The starting design is a 63-residue minibinder whose two helices lie against a largely helical surface of an HNH endonuclease from Prevotellaceae.

Target sequence: MKFREVCPKRSSDVVERTNYRDYRDCLRADFNNRCGYCNDLDAPRKEYFEIDHLVPQKIMVKKKNNDYQNLVYACHSCNNAKRKKWPSGDENVPIVGDEGWIDPCSEEYDKQFSRDYKGNIIPLTPIGKWMFDNLKLYKPQHSILWNLEQIKLMKKRLNEKIPENKDNAPFLFKILSLFQKYDEVLDKFFQS

Starting binder sequence: MIDDEDIKELMHYLENLKEKLKKFKKSRNRSSYDRSSSSSSDSSEEIIKILDELEELIKDLLK

Here is the predicted structure of the unmutated complex.
């Protein structure tokens, strides 16, 4: 399956901010409310999303800390796993052999991964494998969150079909009632 | 009318989620005892119970 439906694009008309943290809302929008690396939605976990510097701050020489084109909206897991890893040590050289980072805003990123029928992220290329290992994309949360998203989409479809299926309406209301309990338990799960 | 394809697709995702949550709970118990065992473990158990109820309702619809 496709890894992601939409390649994120950094807006060219962003008002310059001195503090890169002030770009959070712009980055969230440009990344479609998803982690640039793992593609997970930030709901229900948006408090765990951070701003990552693609070229790490420690590696920068000429790049500025507030360079919007170097920022990635990322979940805590991907940001923490990536840390300061930059195999070349040179801000201008993102890849050495099969090691390094493809910018999530590049369509080339889409060629690195797929998902299997259970929602596991599958690396497709040698550099995709390197990024998979170094972002720890094998963590169970990624496939769990993917299946939660699919169930949420199915819940939406079922809800839209209630007017068309009056004979099944009492059953559909039971299912939606259980989904309401499910949503409440999910909120607790993600708060812990 | 609810499509059989939609029902099968929903069952697929429910089964995937149950499998993943069982593995997640097992992995978590192994790595730390817990301090958080009553909150986090209970939540995944509750989700699995709700998924079991959903599957039973869906089976009844398919009959």
């Amino acid at each position: 399956m496709k890894f992601r439906e939409v390649c994120p694009k950094r807006s060219s008309d962003v008002v310059e901010r001195t503090n890169y943290r002030d770009y959070r809302d712009c980055l969230r929008a440009d990344f479609n409310n998803r982690c640039g690396y793992c593609n997970d939605l930030d709901a229900p976990r948006k408090e765990y999303f951070e701003i990552d510097h693609l070229v790490p701050q420690k590696i920068m020489v000429k790049k500025k800390n507030n360079d919007y084109q170097n920022l990635v909206y990322a979940c805590h897991s991907c940001n923490n796993a990536k840390r300061k890893k930059w195999p070349s040590g040179d801000e201008n050289v993102p890849i050495v052999g099969d090691e390094g980072w493809i910018d999530p805003c590049s369509e080339e990123y889409d060629k690195q991964f797929s998902r299997d029928y259970k929602g596991n992220i599958i690396p497709l290329t040698p550099i995709g494998k390197w990024m998979f290992d170094n972002l720890k994309l094998y963590k169970p949360q990624h496939s769990i969150l993917w299946n939660l998203e699919q169930i949420k989409l199915m819940k939406k479809r079922l809800n839209e079909k209630i007017p068309e299926n009056k004979d099944n309406a009492p059953f559909l209301f039971k299912i939606l009632s259980l989904f309401q309990k499910y949503d409440e338990v999910l909120d607790k799960f993600f708060q812990s | 009318m609810i499509d059989d394809e939609d029902i099968k697709e929903l069952m697929h995702y429910l089964e995937n989620l149950k499998e993943k949550l069982k593995k997640f709970k097992k992995s978590r118990n192994r790595s730390s005892y817990d301090r958080s065992s009553s909150s986090s473990s209970d939540s995944s158990e509750e989700i699995i119970k709700i998924l079991d109820e959903l599957e039973e309702l869906i089976k009844d619809l398919l009959k």

All structures and binding outcomes here are computational estimates, and none has been measured.

Along the binder's first helix, L10, Y13, L14, L17 and L21 cover a strip of the target that runs from M154 through I151 to I144. Polar contacts border this strip: binder D6 and E9 form salt bridges with target R157, D6 also pairs with K161, and binder H12, N16, E19 and K20 engage the target's Y117 to N120 segment. The second helix lays I47, I50, L51, L54, L57 and L61 along the target helix stretching from F189 back to F171. Each trial is compared with the parent sequence, meaning the best design up to that point.

Trial 1 changes N to D at position 16 and L to F at position 51, for a large predicted loss. In the parent, binder N16 rests against target K118 and hydrogen-bonds to both N147 and the backbone of Y117, while L51 touches Y182. Aspartate keeps the shape of asparagine but cannot donate a hydrogen bond, and phenylalanine needs more room than leucine. Either could be the trouble, and the variant has no reliable placement on the target from which to judge. Both substitutions are dropped.

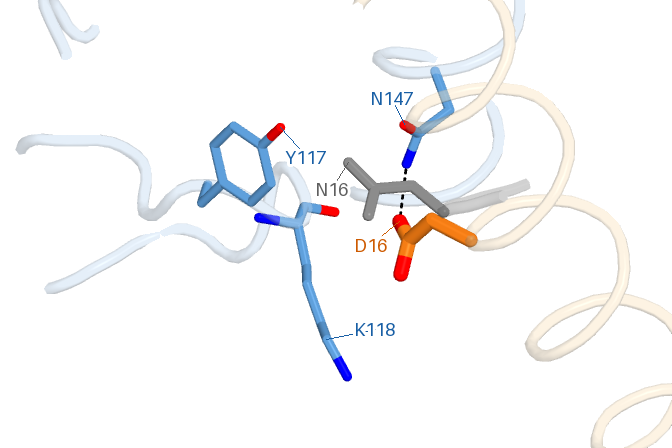
N to D at position 16 beside target Y117, K118 and N147, with the old side chain gray, the new one orange and target residues blue, as in all the close-ups. Throughout, dashed lines are the polar contacts of just the one model drawn; the text counts only contacts that most of the models share.

Trial 2 combines Y to N at position 13 with N to Q at position 16. The variant underperforms badly in silico and is set aside. Binder Y13 normally spreads its ring across target W146, Q150, I151 and M154, a surface that asparagine is too small to cover. Glutamine at 16 retains the amide but holds it one carbon farther out, possibly beyond the right spot for Y117 and N147. The binding mode becomes uncertain, and the two effects cannot be separated.

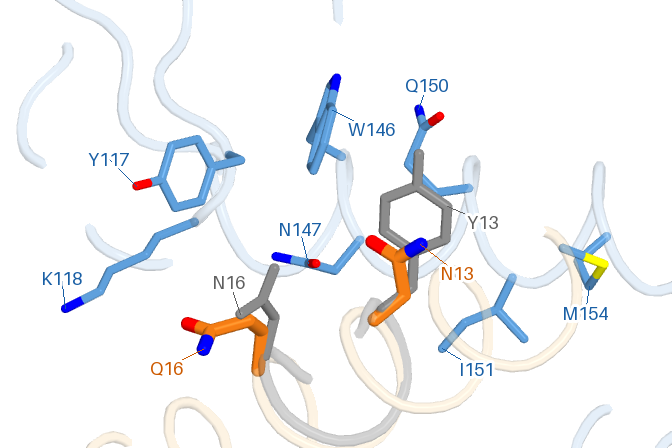
Y to N at position 13 and N to Q at position 16, with target Y117, K118, W146, N147, Q150, I151 and M154.

Trial 3 makes a single substitution, L to F at position 17, and the result is a predicted loss. Binder L17 sits among target I144, L148, I151 and Y182, where the two target helices meet. Phenylalanine keeps these neighbors and reaches L186, and binder L10 picks up F179, so the contacts alone do not explain the decline. My inference is that a rigid ring fits this hydrophobic recess less comfortably than leucine, which stays.

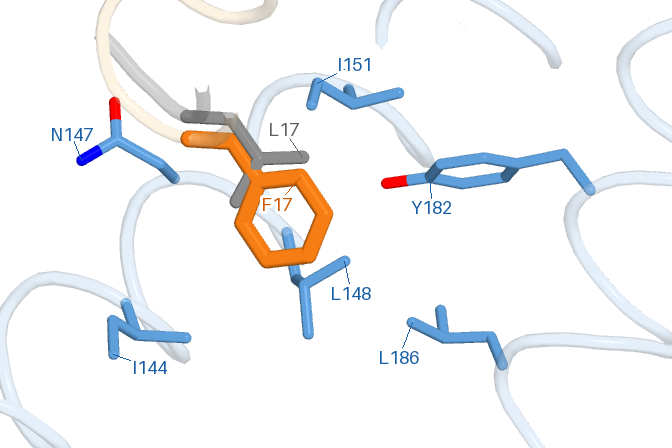
L to F at position 17 among target I144, N147, L148, I151, Y182 and L186.

In trial 4, L to P at position 17 and I to M at position 47 together underperform the parent sequence in silico. The model no longer settles on a dependable complex. Proline lacks the backbone NH that a helix needs, so it could distort the first helix just where it meets target I144, L148 and I151. Methionine replaces a branched side chain lying against Y182, V185, L186 and F189. Proline is my stronger suspect on chemical grounds, but neither is tested alone and neither is kept.

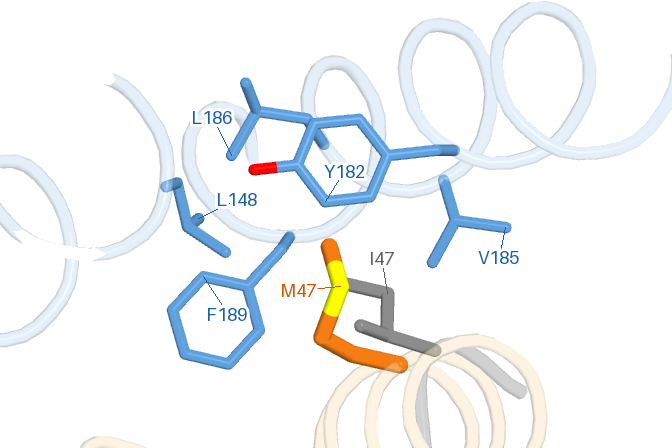
I to M at position 47, with target L148, Y182, V185, L186 and F189.

Trial 5 pairs H to Q at position 12 with F to Y at position 24 and leaves predicted binding essentially unchanged. Glutamine still lies against target Y117 but loses the histidine's hydrogen bond to its backbone. Tyrosine only grazes I144 and F189, whereas phenylalanine sat against F189. Elsewhere, binder K20, I47 and E53 give up contacts while L10 gains F179. The H12 hydrogen bond therefore looks dispensable in this setting, and the parent stands.

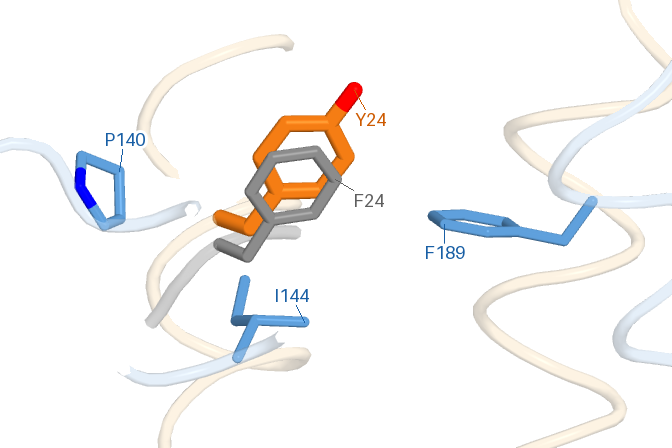
F to Y at position 24 near target P140, I144 and F189.

Trial 6 changes L to M at position 54, giving a predicted gain. Leucine here contacts target I175, L178 and F179, and methionine keeps them all while extending to Y182. A longer, flexible chain with a polarizable sulfur suits aromatic neighbors and probably fills this patch more completely. Near the binder's N-terminus, I2 also gains N168 and F171, and I7 gains F171. The M54 variant becomes the parent sequence.

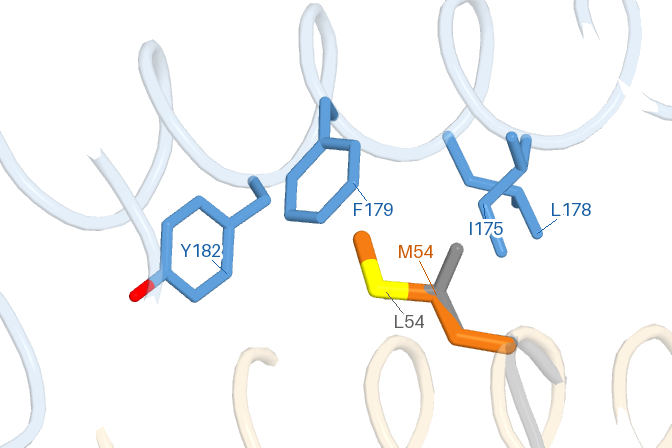
L to M at position 54 against target I175, L178, F179 and Y182.

Trial 7 introduces I to M at position 50 and L to H at position 51, and a predicted loss follows. The binder shifts on the target. Where I50 lay against target L178, K181 and Y182, methionine meets V185 and L186, and histidine at 51 has no lasting contact to replace leucine's with Y182. Binder I2 trades N168 and F171 for K161, D6 leaves M154, and L17 picks up I144. The pair seems to disturb the seating of the second helix around Y182, and it is discarded.

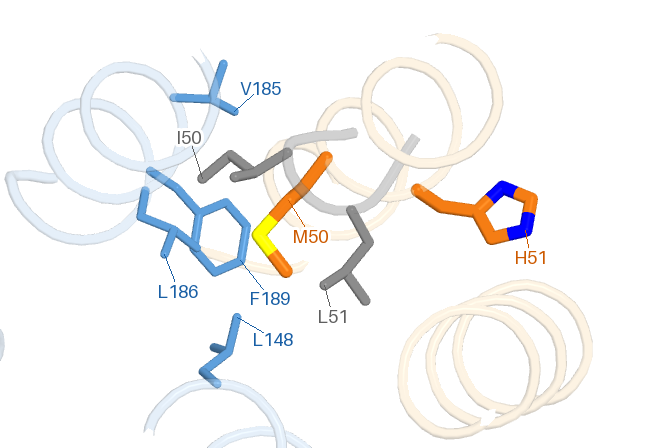
I to M at position 50 and L to H at position 51, with the old binder laid onto the new pose beside target L148, V185, L186 and F189.

Trial 8 takes E to D at position 9 and N to G at position 16. The predicted loss is large, so the parent stays. Binder E9 touches target M154 and pairs with R157, which the shorter aspartate may struggle to reach. Glycine removes the side chain that links Y117 and N147, and it also favors helix poorly. No trustworthy pose emerges. Aspartate, glutamine and glycine at 16 have now all accompanied a steep decline, which points to the asparagine, although each came with a second substitution.

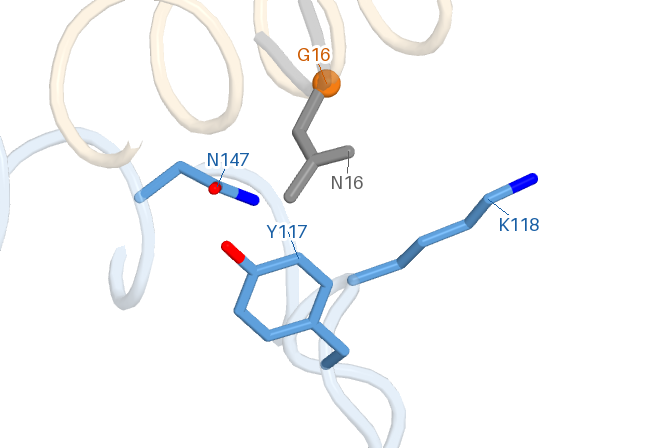
N to G at position 16 beside target Y117, K118 and N147.

With F to L at position 24, trial 9 performs about as well as the parent in silico. Leucine gives up the ring's contact with target F189 and only brushes P140 and I144. That aromatic pairing apparently contributes little, but the substitution offers no advantage and F24 remains.

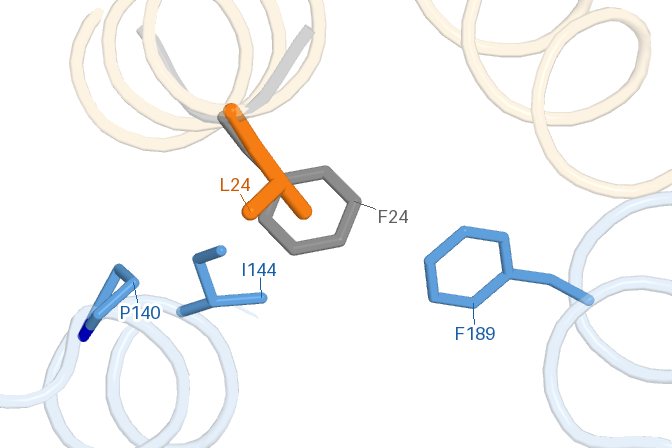
F to L at position 24 near target P140, I144 and F189.

Trial 10 changes M to Q at position 1 and I to L at position 2, with no appreciable predicted change. Both binder positions keep their hydrogen bonds to target N165, as one might expect of bonds made through the binder's backbone. Leucine retains N168, F171 and L172 and also leans on K161 and N165, while binder F24 loses F189. The terminus accommodates the pair, but it is not carried forward.

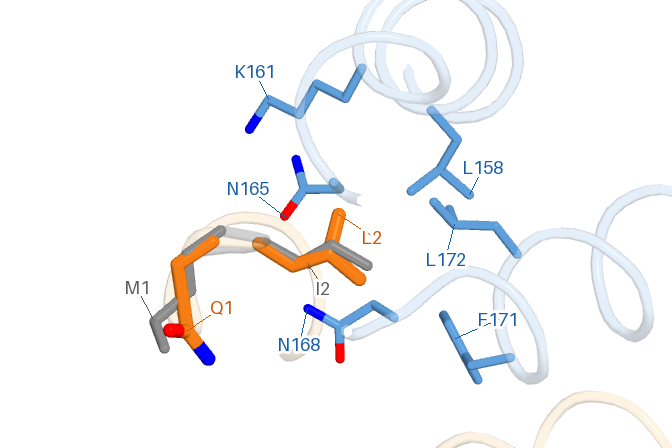
M to Q at position 1 and I to L at position 2, with target L158, K161, N165, N168, F171 and L172.

Trial 11, M to H at position 1, comes out level with the parent in silico. The backbone hydrogen bond to target N165 persists, and the imidazole finds no partner of its own. Methionine stays in the parent sequence.

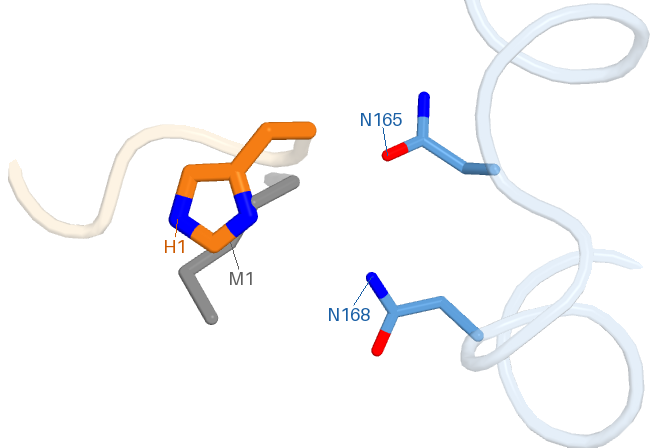
M to H at position 1 near target N165 and N168.

Trial 12 combines K to E at position 23 with I to L at position 47, and it outperforms the parent in silico. Neither lysine nor glutamate at 23 holds a contact with the target, and leucine at 47 meets the same Y182, V185, L186 and F189 as isoleucine. Binder L17 gains I144, but K20 loses a hydrogen bond to S143, and I50 and L57 leave L178. These contacts offer no clear explanation. Leucine's greater helix propensity could help, as could extra negative charge near a lysine-rich target, but neither substitution can be credited alone. Both join M54 in the parent sequence.

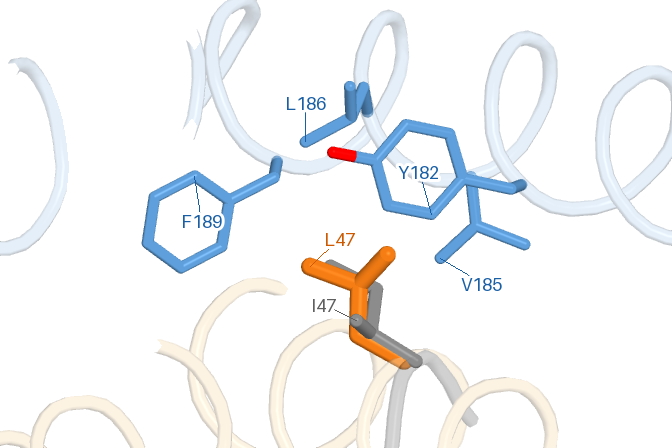
I to L at position 47 against target Y182, V185, L186 and F189.

Trial 13 applies M to H at position 1 to this new parent, and the predicted outcome is neutral. The backbone still bonds to target N165. Binder S43 gains a contact with K188, without evident benefit, and the substitution is not kept.

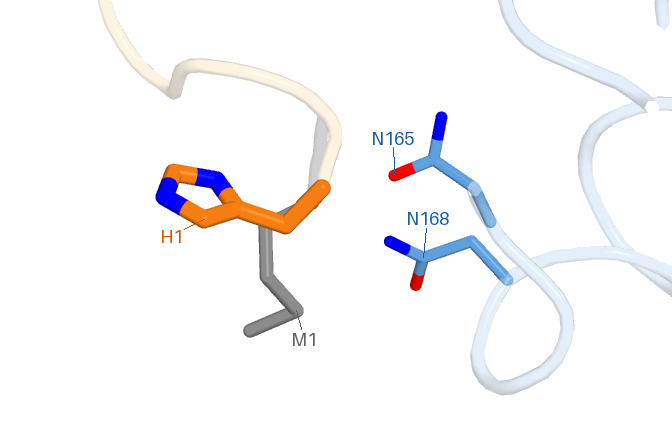
M to H at position 1 alongside target N165 and N168.

In trial 14, L to N at position 10 and L to Y at position 17 bring a large predicted loss. The parent's L10 lies against target M154 and F179, a nonpolar setting ill suited to an amide. Tyrosine puts a ring and a hydroxyl into the recess formed by I144, L148, I151 and Y182, where phenylalanine already fared worse than leucine. Both could plausibly do harm, and the complex is too uncertain to apportion it. The two leucines remain.

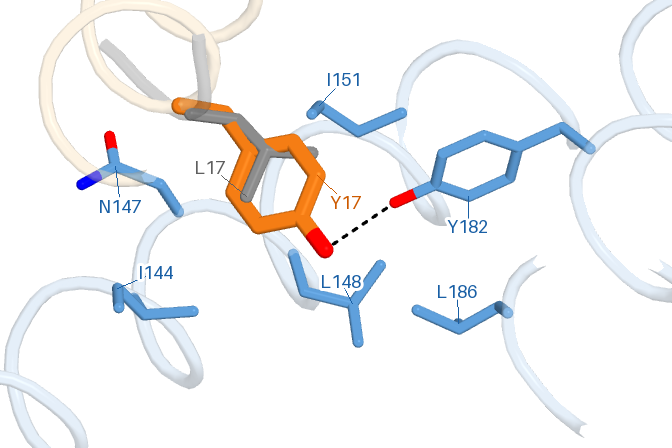
L to Y at position 17 among target I144, N147, L148, I151, Y182 and L186.

Trial 15 changes M to S at position 1 and F to V at position 24, and the variant underperforms in silico. Serine loses the backbone hydrogen bond to target N165 and makes only glancing contact with K161, E164 and N165. Valine touches P140 in place of I144 and F189, and binder I7 comes away from F171. Since leucine at 24 was tolerated without F189, losing that contact is an unlikely explanation by itself. The loosened terminus or valine's low helix propensity may matter more. Neither substitution is retained.

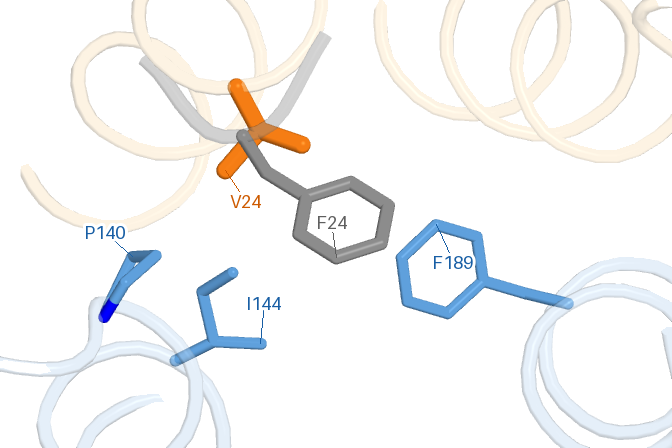
F to V at position 24 near target P140, I144 and F189.

Trial 16 brings together M to H at position 1 and L to F at position 61, yielding a predicted gain. Histidine preserves the backbone bond to target N165. Phenylalanine keeps leucine's contact with F171 and extends to N168, while binder I58 gains I175 and S43 gains K188. Histidine alone was neutral on this same parent, even with the S43 contact, so F61 is the likely source of the gain. Its broader, aromatic face presumably covers the F171 end of the site better. Both substitutions enter the parent sequence.

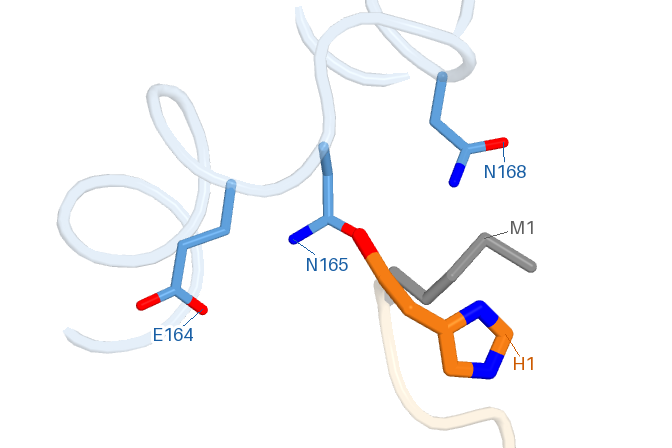
M to H at position 1, with target E164, N165 and N168.

Trial 17 changes L to M at position 14 and S to A at position 44, and predicted binding holds steady. Methionine takes over leucine's contact with target I151, and alanine sits against F189 as serine did. Binder L47 gains F189, while the salt bridge from E9 to R157 and the contact between S43 and K188 disappear. These changes may be minor or may offset one another, and the parent is retained.

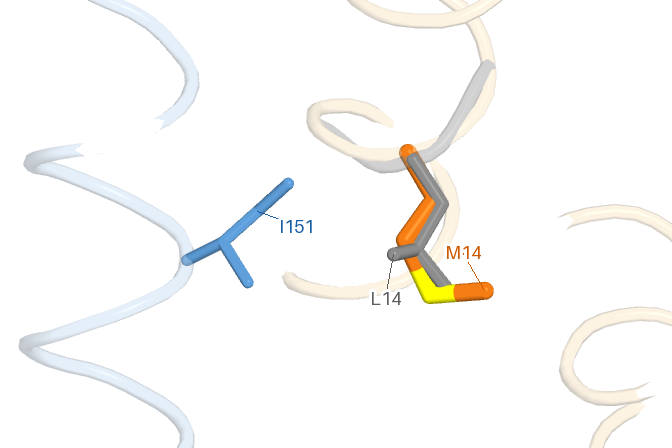
L to M at position 14 beside target I151.

The best design overall is the one from trial 16, carrying H1, E23, L47, M54 and F61. It shows a large predicted gain over the start, and its interface is modelled with confidence.

Final binder sequence: HIDDEDIKELMHYLENLKEKLKEFKKSRNRSSYDRSSSSSSDSSEELIKILDEMEELIKDFLK

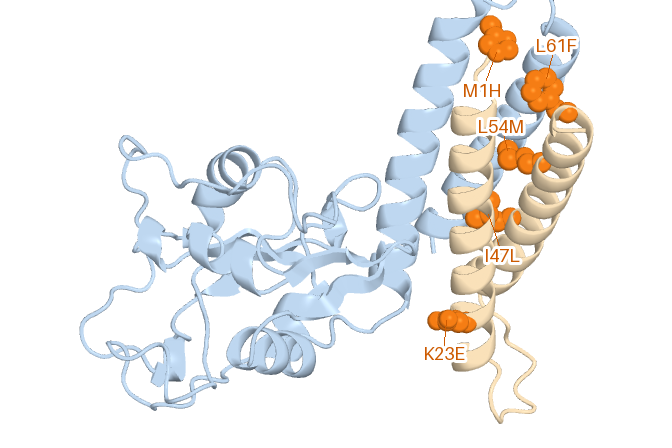
The whole final complex, with the target pale blue, the binder pale orange and the side chains that differ from the start as orange spheres.

For this target, the predictions favor a continuous hydrophobic face across both binder helices. On the first, that means L10 against target M154 and F179, the broad ring of Y13 over W146 to M154, and leucine at 17 against I144, L148 and I151. On the second, they favor methionine at 54 reaching from I175 to Y182, phenylalanine at 61 against N168 and F171, and aliphatic side chains at 47, 50 and 51 around Y182. Leucine at 47 is supported only together with glutamate at 23.

Among the polar contacts, N16 between target Y117 and N147 looks the most worth preserving, and the best design also keeps acidic residues at 6, 9 and 19 facing R157, K161 and K118. Binder positions 1, 2, 12, 14, 24 and 44 accept some variation, though serine at 1 with valine at 24 does not hold up. The predictions argue against a ring at 17 and, on the weaker evidence of paired substitutions, against proline there, any of the tested replacements for N16, and polar side chains at 10, 13 or 51.